# Designing a Helical Minibinder Against a MarR Family Regulator

The target is a DNA-binding transcriptional regulator of the MarR family, from Actinomycetes. The surface considered here is mostly helical. At its center lies a greasy strip, with Pro5, Leu32, Val33 and Leu37 in reach of the binder. Charged and polar residues flank it: Arg8 and Glu16 on one side, Asn39, Glu40 and Arg43 on the other.

Target sequence: MNDDPVDRLIASWDQELPEVLYPSSELTKRILVLSGLLNETTRRVLRDLELTTAEFDVIVSLRRSGTPYRQKPSDLSRSLLLSTGGTSNVTNQLVRRGLVVREPDPADGRGTQIRLTDEGIALAEKAVKASSAAHHELWAGLPDEVVEQATAALRKLQA

The binder is an 85-residue minibinder. Its third helix supplies most of the interface. Leu54, Phe57, Phe58 and Leu61 cover the greasy strip, while Arg60 and Glu65 pair with target Glu40 and Arg43. The fourth helix adds Gln77, Asn80 and Leu84 around target Leu32 and Lys29.

Starting design: SGRPLTREEIREKFEEFVEALGKADEEEKKRLKAEFKKILRDFVRNRLAKDPELAEFFIRLLFSEIDAMEGPGNNQQFLNLLGLL

A model of the two together, with the target as the first chain:
Amino acid sequence: MNDDPVDRLIASWDQELPEVLYPSSELTKRILVLSGLLNETTRRVLRDLELTTAEFDVIVSLRRSGTPYRQKPSDLSRSLLLSTGGTSNVTNQLVRRGLVVREPDPADGRGTQIRLTDEGIALAEKAVKASSAAHHELWAGLPDEVVEQATAALRKLQA
Amino acid sequence: SGRPLTREEIREKFEEFVEALGKADEEEKKRLKAEFKKILRDFVRNRLAKDPELAEFFIRLLFSEIDAMEGPGNNQQFLNLLGLL
Repeated sequence: MNDDPVDRLIASWDQELPEVLYPSSELTKRILVLSGLLNETTRRVLRDLELTTAEFDVIVSLRRSGTPYRQKPSDLSRSLLLSTGGTSNVTNQLVRRGLVVREPDPADGRGTQIRLTDEGIALAEKAVKASSAAHHELWAGLPDEVVEQATAALRKLQA
Repeated sequence: SGRPLTREEIREKFEEFVEALGKADEEEKKRLKAEFKKILRDFVRNRLAKDPELAEFFIRLLFSEIDAMEGPGNNQQFLNLLGLL
């Protein structure tokens, strides 16, 4: 774009109500817009893989937890910031698709754990690889130094 | 009507939409999403009437968030993007 969307949004506020712009306002707006672009990119990849965002979040969390790719529903809800009802609904969908199974929790006689099947592992890996490659493509036209400088700055903001 | 919605009014309609979405089957979810998208499109185009290209950019991002929704829950990025307008 000749002027990017954040430049134009800031110009609009500078004309209409400049007192809402702080020295940090550009940073905030850029982070939110970039997050939206990354989310849109991810969702395009997931649509091609016939995964919902909720399904993706669950199977990736399980894959990331390491062998045997198993977590309690309460741990998934907490990790993904989902309600217990929302986690249960997504889990039911994943069970019907053969991507996860429910197993008794040996440490909790009334509880269950959720584990990836072999098909679930394969799909989680395929989805993470595809989304990571698509995210990389958003930055691929930039010099390495620019990406490194942005990363260093963001690390300082999170400290 | 011909009067633009306020940000608070669009947020109220969004809350009604996600509540209904959480109770809907897949066919009804598609209908609910299409209906809310019409309202949202009008809101964004009116809010950014001086820059139609910018309006379409935000419509694209906001619609992507709507498409991923299943009901009440993790909708903060939609609200954050909407709040930029």

Every structure and every binding outcome below comes from computation; none was measured in a laboratory. Each design carries two replacements and is compared with the best design so far, which at first is the starting design.

## Leu54 to Glu and Arg60 to Met

Both positions are on the binder's third helix. Leu54 lies against target Pro5 and Arg8, and Arg60 covers Glu40 and forms a salt bridge with it.

This design is predicted to bind much worse, so the starting design remains the reference. Glu54 does gain a salt bridge with Arg8, but the existing ones from Lys50 to Glu16 and from Glu53 to Arg8 disappear. Met60 still touches Glu40, without the charge pairing. A likely reason is that uncharged Met cannot replace Arg's attraction to Glu40, though the two replacements are not separated.

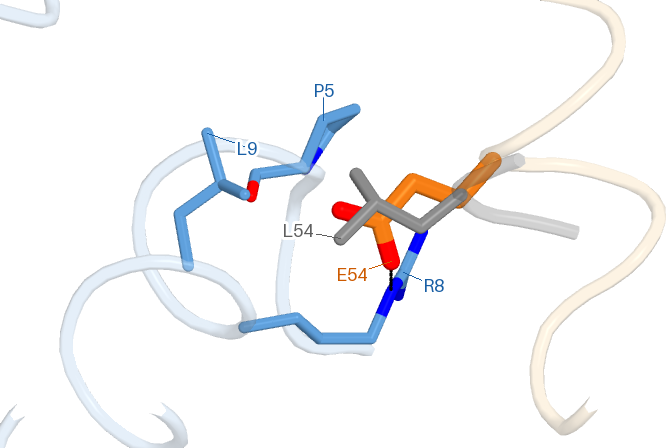
Close-up of Leu54 to Glu near target Pro5, Arg8 and Leu9, with the old side chain in gray, the new one in orange and the target's residues in blue. Dashes in these pictures mark polar contacts in a single prediction; the text counts only contacts that most of the models share.

## Glu70 to Met and Gln77 to Lys

Glu70 sits in the loop after helix 3 and has no steady contact with the target. Gln77, on helix 4, uses its side chain to hydrogen-bond to the backbone of target Leu32.

Predicted binding is essentially unchanged, and neither replacement is kept. Met70 now rests against target Ala54 and Leu82, while Lys77 gives up the hydrogen bond and only grazes Asn39. The new greasy contact may offset the lost polar one.

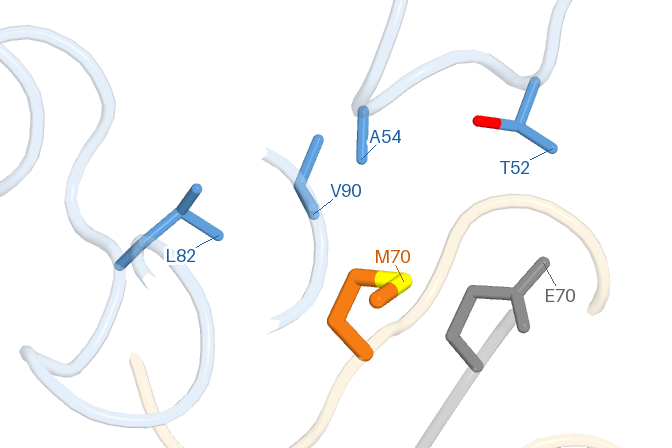
Close-up of Glu70 to Met near target Thr52, Ala54, Leu82 and Val90.

## Asp42 to Glu and Ala68 to Asp

Asp42, on helix 2, makes no steady target contact. Ala68, near the end of helix 3, lies against target Arg43 and Thr53.

The prediction puts this design level with the best design so far, which stays in place. Glu42 is as uninvolved as Asp42 was. Asp68 forms a salt bridge with Arg43 and a hydrogen bond to Thr53, as suits an acid beside a positive charge, but loses its packing against Thr53. The contacts alone do not show why the added polar bonds bring no predicted gain.

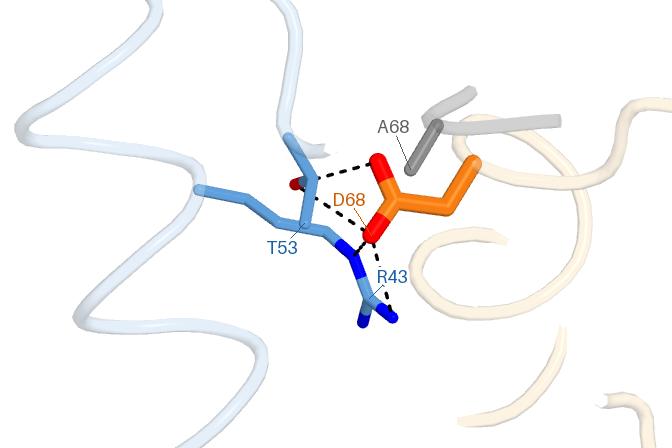
Close-up of Ala68 to Asp near target Arg43 and Thr53.

## Glu65 to Val and Leu84 to Phe

Glu65, on helix 3, hydrogen-bonds to target Asn39 and forms a salt bridge with Arg43. Leu84, on helix 4, covers target Lys29 and Leu32.

A large predicted loss follows, and the starting design is retained. The model does not place this variant reliably against the target, so no new contacts can be read from it. Val65 has neither the charge to pair with Arg43 nor the polarity to bond with Asn39, which may contribute; the larger, aromatic Phe84 could matter too.

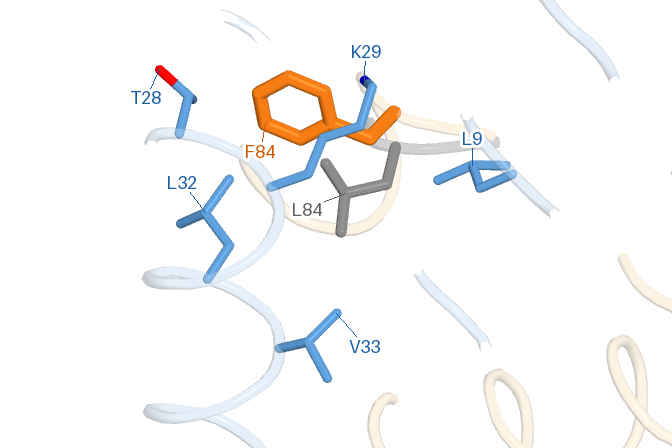
Close-up of Leu84 to Phe near target Leu9, Thr28, Lys29, Leu32 and Val33.

## Lys50 to Asn and Asn80 to Gln

Lys50, in the loop before helix 3, forms a salt bridge with target Glu16. Asn80, on helix 4, rests against Leu32.

Predicted binding holds steady, and the best design so far does not change. Asn50 has no steady contact, while Gln80 still lies against Leu32. Asn and Gln are both polar and differ only modestly in size, so a similar result at position 80 is unsurprising. The lost salt bridge seems to cost little in this pairing.

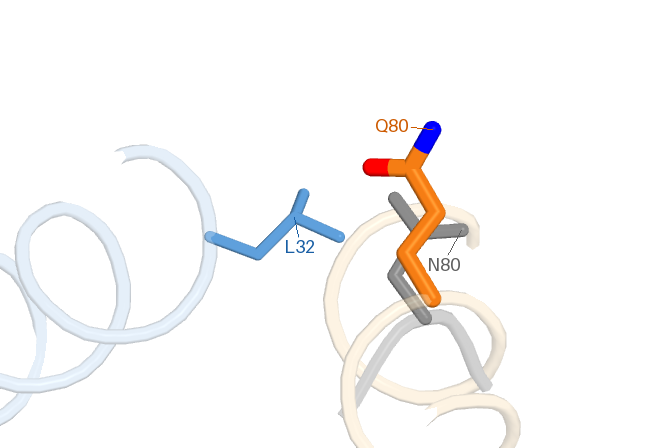
Close-up of Asn80 to Gln near target Leu32.

## Phe57 to Ile and Phe58 to Val

These neighbors on helix 3 face the greasy strip. Phe57 covers target Pro5, Val33 and Leu37, and Phe58 covers Val33.

The design falls far behind in the prediction and is not carried forward. Ile57 reaches only Pro5, and Val58 has no steady contact. Leu61 picks up Gly36, but Leu84 loses Leu32. The smaller side chains probably leave too much of the greasy surface uncovered.

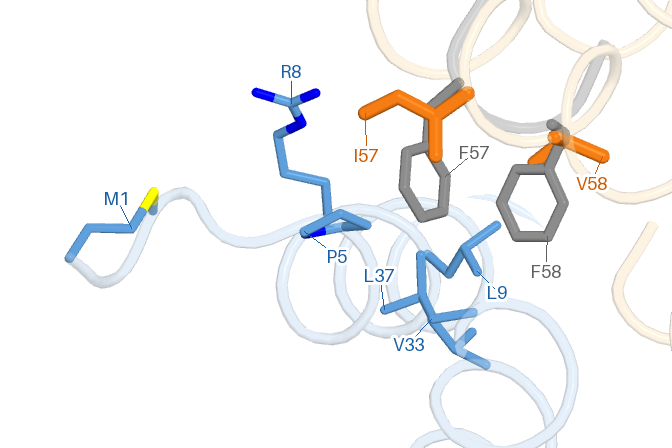
Close-up of Phe57 to Ile and Phe58 to Val near target Met1, Pro5, Arg8, Leu9, Val33 and Leu37.

## Phe57 to Met and Gln77 to Glu

Phe57 again starts out against target Pro5, Val33 and Leu37, and Gln77 holds the backbone of Leu32 through its side chain.

This design is predicted to bind worse, leaving the starting design as the reference. Met57 keeps only Pro5, and Glu77 brushes Ser35 and Asn39 without a firm contact. Phe58 also loses Val33, and the salt bridge from Glu53 to Arg8 is gone. Met is greasy but lacks the broad aromatic ring of Phe, which may explain the thinner coverage.

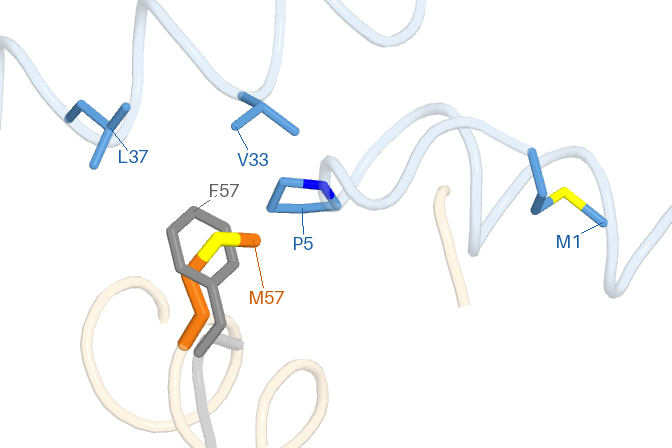
Close-up of Phe57 to Met near target Met1, Pro5, Val33 and Leu37.

## Ser64 to Asn and Glu70 to Tyr

Ser64, on helix 3, lies against target Glu40. Glu70, in the following loop, has no steady target contact.

Here the design is predicted to bind better, and both replacements are carried forward. The side chain of Asn64 hydrogen-bonds to the backbone of Asn39 and to Arg43, and also covers Glu40 and Arg43. Tyr70 spreads over Thr53, Ala54, Asp57, Leu80 and Leu82 and hydrogen-bonds to Asp57. Glu65 exchanges its salt bridge with Arg43 for packing against Asn39. Tyr plausibly suits this mixed patch because it is both aromatic and polar, but the gain belongs to the pair.

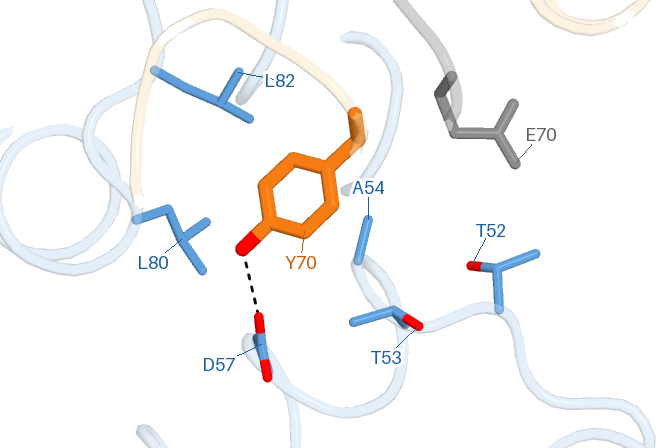
Close-up of Glu70 to Tyr near target Thr52, Thr53, Ala54, Asp57, Leu80 and Leu82.

## Lys23 to Glu and Leu84 to Met

Lys23, on helix 1, has no steady target contact. Leu84 covers target Lys29 and Leu32, and its backbone hydrogen-bonds to Trp13.

The design comes out ahead in the prediction and becomes the best design so far, with both replacements kept. Glu23 now hydrogen-bonds to Ser83. Met84 makes the same listed contacts as Leu84, while Phe57 loses Leu37. The new polar bond at position 23 is the clearest visible gain, though Met84 may also contribute.

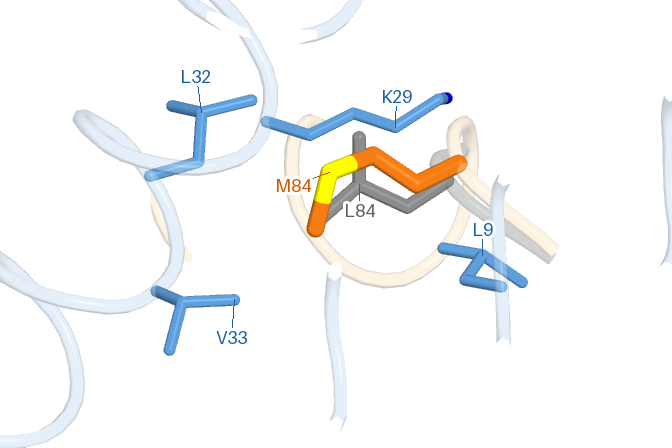
Close-up of Leu84 to Met near target Leu9, Lys29, Leu32 and Val33.

## Glu65 to Thr and Asp67 to Tyr

Both residues are on helix 3. Glu65 hydrogen-bonds to target Asn39 and lies against it; Asp67 touches Arg43 and forms a salt bridge with it.

A steep predicted loss results, and the best design so far is kept. Thr65 has no steady contact, and Tyr67 touches Arg43 without a salt bridge. The side chains of Asn64 and Gln77 lose their hydrogen bonds to the backbones of Asn39 and Leu32, although Asn64 gains one to Glu40. Removing two negative charges near positively charged Arg43 is a likely part of the cost.

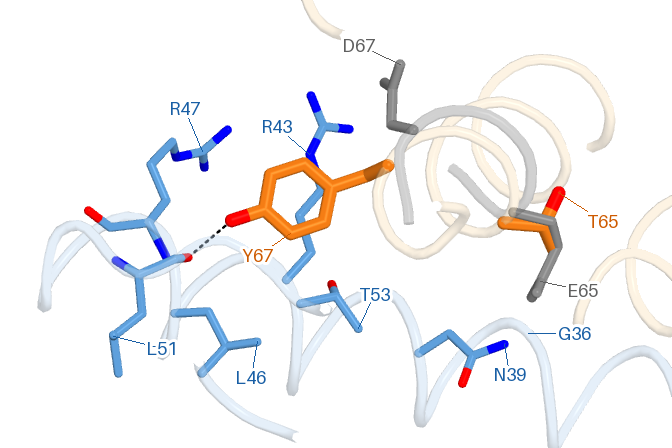
Close-up of Asp67 to Tyr and Glu65 to Thr near target Gly36, Asn39, Arg43, Leu46, Arg47, Leu51 and Thr53.

## Arg60 to Lys and Tyr70 to His

Arg60 covers target Glu40 and pairs with its charge. Tyr70 covers Thr53, Ala54, Asp57, Leu80 and Leu82 and hydrogen-bonds to Asp57.

This combination is predicted to bind far worse, so neither replacement is adopted. Lys60 keeps both the packing and the salt bridge. His70 keeps the hydrogen bond to Asp57 but no longer packs against Asp57 or Leu80, perhaps because its ring is smaller. The backbone of Gly22 even gains a hydrogen bond to Ser83. These modest changes do not fully account for so large a loss.

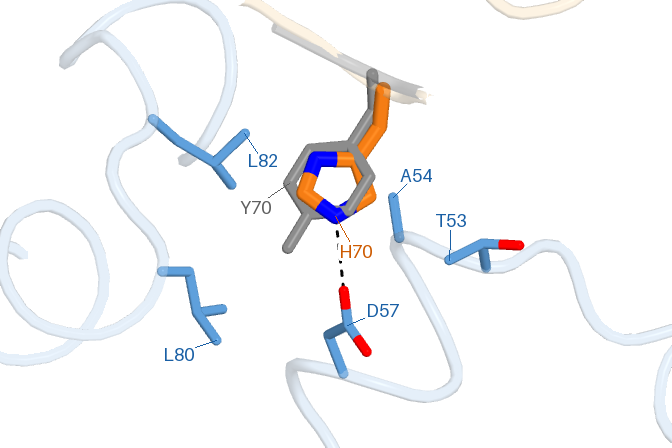
Close-up of Tyr70 to His near target Thr53, Ala54, Asp57, Leu80 and Leu82.

## Tyr70 to Glu and Met84 to Leu

Tyr70 has the same broad contacts as before. Met84 covers target Lys29 and Leu32, with a backbone hydrogen bond to Trp13.

Predicted binding is reduced, and Tyr70 and Met84 both stay. Glu70 makes only slight contact with Thr52 and Ala54, while Leu84 repeats Met84's contacts. Elsewhere, Phe57 regains Leu37, but Glu23 loses its hydrogen bond to Ser83, Glu26 loses Gln93 and Glu65 loses its packing against Asn39. A negative charge near Asp57 is a plausible handicap for Glu70.

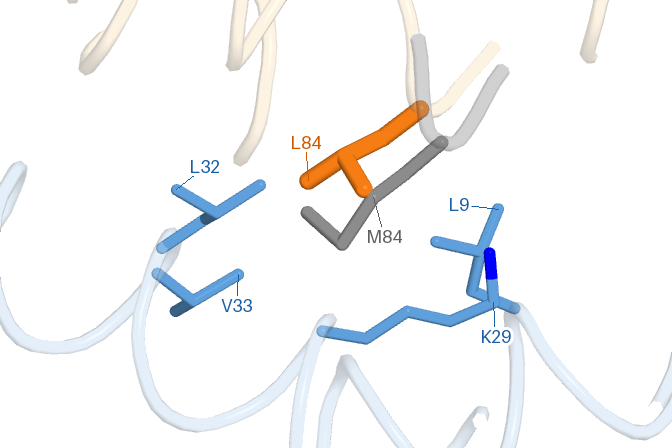
Close-up of Met84 to Leu near target Leu9, Lys29, Leu32 and Val33.

## Glu23 to Leu and Phe57 to Met

Glu23 hydrogen-bonds to target Ser83 from helix 1. Phe57 now lies against Pro5 and Val33.

The prediction places this design behind, and the best design so far stands. Leu23 has no steady contact, and Met57 retains only Pro5. Met84 gains Leu9, but Glu53 loses its salt bridge with Arg8, Leu54 its packing there, and Phe58 its contact with Val33. Greasy Leu cannot replace the side-chain hydrogen bond of Glu23, a likely share of the loss alongside the change at 57.

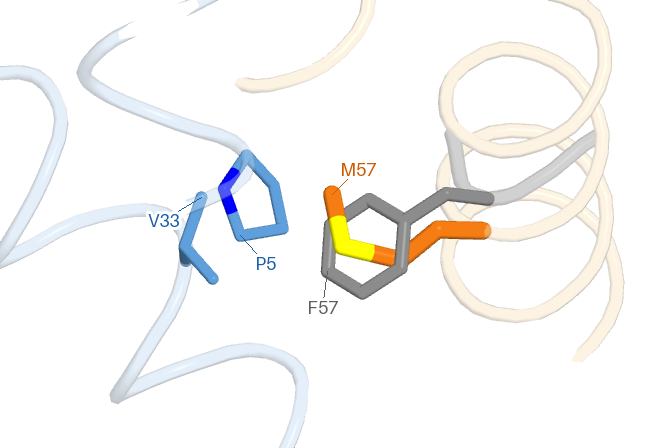
Close-up of Phe57 to Met near target Pro5 and Val33.

## Asp51 to Gly and Pro72 to Val

Asp51, in the loop before helix 3, forms a salt bridge with target Arg8. Pro72, in the loop after that helix, has only a marginal contact with Leu81.

A predicted loss follows, and neither replacement is kept. Gly51 has no steady contact, Val72 remains marginal, and Tyr70 no longer reaches Leu80. Gly has no charged side chain to pair with Arg8, which probably hurts, although the effect of Val72 is not isolated.

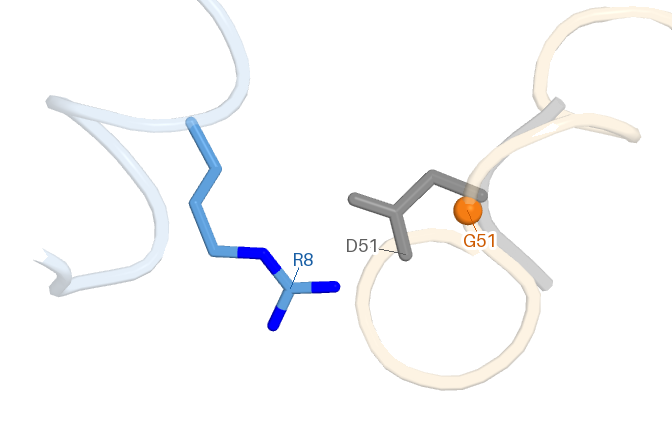
Close-up of Asp51 to Gly near target Arg8.

## Glu23 to Ile and Asn64 to Tyr

Glu23 hydrogen-bonds to target Ser83. Asn64 bonds through its side chain to the backbone of Asn39 and to Arg43, and lies against Glu40 and Arg43.

The design is predicted to bind much worse, and the best design so far is unchanged. Its placement on the target is too uncertain for new contacts to be described. Tyr is much bulkier than Asn and may not fit among these polar contacts, while Ile23 cannot form the side-chain hydrogen bond of Glu23.

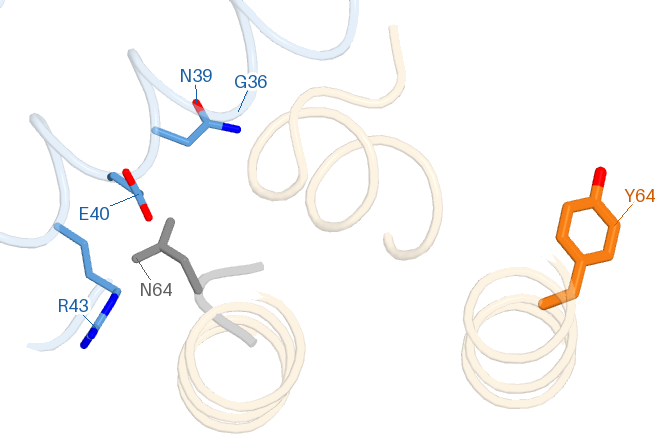
Close-up of Asn64 to Tyr, with the variant laid onto the earlier design's pose, near target Gly36, Asn39, Glu40 and Arg43.

## Glu53 to Gln and Gln77 to Ser

Glu53, on helix 3, lies against target Arg8 and forms a salt bridge with it. Gln77 hydrogen-bonds to the backbone of Leu32 through its side chain.

Predicted binding barely moves, and the best design so far is retained. Gln53 still touches Arg8 and replaces the salt bridge with a hydrogen bond. Ser77 hydrogen-bonds to Asn39 instead of Leu32. Met84 gains Leu9, while Leu81 loses Leu32. Polar contacts persist at both positions, which may be why little changes.

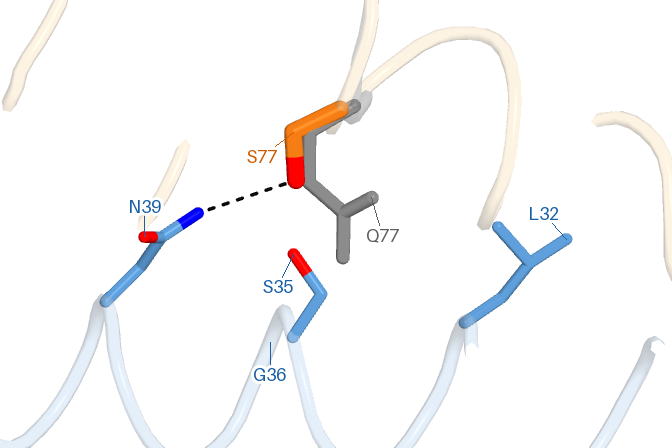
Close-up of Gln77 to Ser near target Leu32, Ser35, Gly36 and Asn39.

## Ala68 to Gly and Gln77 to Leu

Ala68 lies against target Thr53, and its backbone hydrogen-bonds to the same residue. Gln77 has its side-chain bond to the backbone of Leu32.

This design is predicted to bind better, and both replacements are carried forward. Gly68 keeps only faint contact with Arg43 and Thr53. Leu77 lies against Leu32 and Ser35, and the backbone of Ala24 gains a hydrogen bond to Asn89. Greasy Leu is a natural partner for Leu32, which may outweigh the lost polar bond, but the share due to Gly68 is unknown.

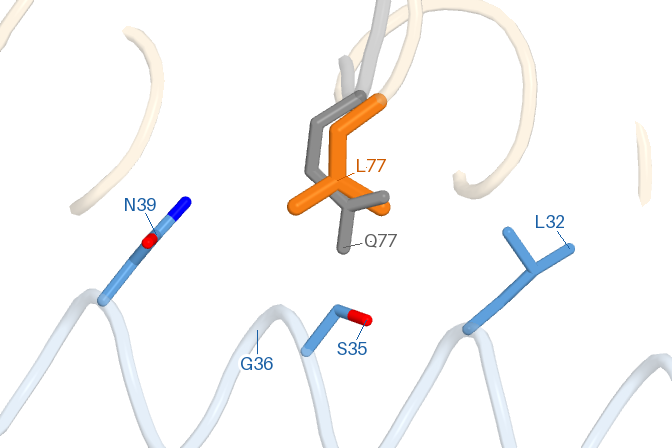
Close-up of Gln77 to Leu near target Leu32, Ser35, Gly36 and Asn39.

## Tyr70 to Asn and Asn80 to Trp

Tyr70 covers target Thr53, Ala54, Asp57, Leu80 and Leu82 and hydrogen-bonds to Asp57. Asn80 rests against Leu32.

The pair is expected to hurt binding, and neither replacement is kept. Asn70 has only weak contact with Ala54 and Leu82, while Trp80 still lies against Leu32. Phe57 regains Leu37, but Glu23 loses its hydrogen bonds to Ser83 and Asn89, and Leu61 loses Glu40. Asn lacks Tyr's aromatic ring, a likely reason for the lost coverage at position 70.

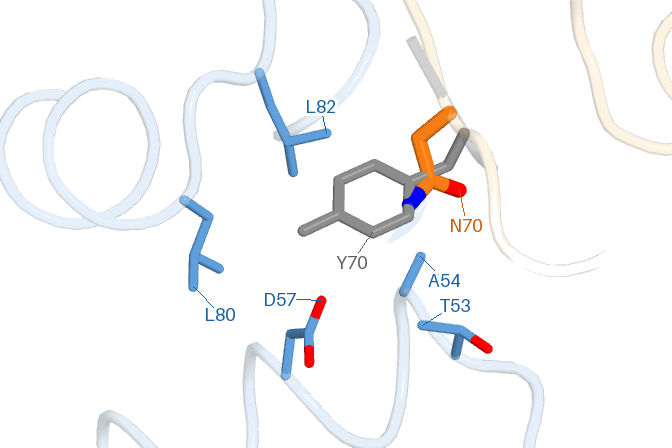
Close-up of Tyr70 to Asn near target Thr53, Ala54, Asp57, Leu80 and Leu82.

## The Final Design

The overall best is the design with Gly68 and Leu77, which also carries Glu23, Asn64, Tyr70 and Met84. It is predicted to bind far better than the starting design, and its modelled interface is confident.

Final design: SGRPLTREEIREKFEEFVEALGEADEEEKKRLKAEFKKILRDFVRNRLAKDPELAEFFIRLLFNEIDGMYGPGNNQLFLNLLGML

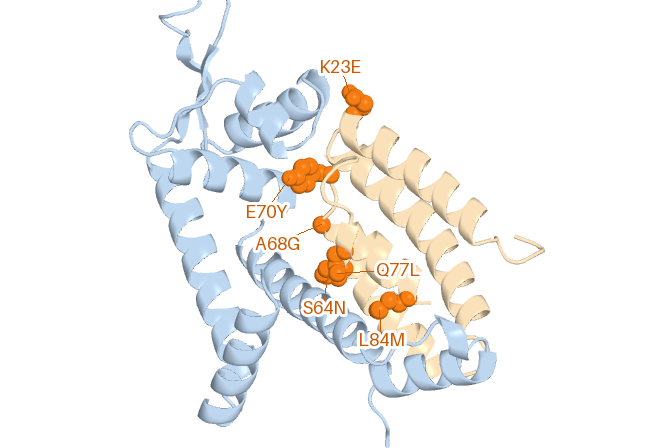
The whole final complex, with the target in pale blue, the binder in pale orange and the side chains that differ from the starting design as orange spheres.

## What This Target Wants from a Binder

The predictions favor a greasy, aromatic center on helix 3. Phe57 is the best supported case: Ile and Met both accompany predicted losses there, Met with two different partners. Phe58 and Leu54 fill neighboring positions, though each was replaced only once, alongside another change.

Around that center, charge and polarity should match the target. Arg60 faces Glu40, and designs with Met or Lys there fare much worse, though always with a second replacement. Acidic Glu65 and Asp67 suit the area near Asn39 and Arg43, and Asp51 suits Arg8. Asn64 is favored over bulky Tyr beside Asn39 and Arg43, again with partners involved. Not every polar contact appears critical: predicted binding holds when Lys50 becomes Asn or Glu53 becomes Gln.

At the edges, position 70 favors Tyr, which combines an aromatic surface with a hydrogen bond to Asp57. His, Glu and Asn all accompany losses there. Glu23 is favored near Ser83 over greasy Leu or Ile. On helix 4, Leu77 suits Leu32, and Met84 belongs to the best design, although its contacts match those of Leu84.

What the predictions advise against is shrinking the aromatic center, removing charges that face Arg43 or Glu40, and placing an acid near Asp57. Since replacements came in pairs, these remain preferences to test one at a time.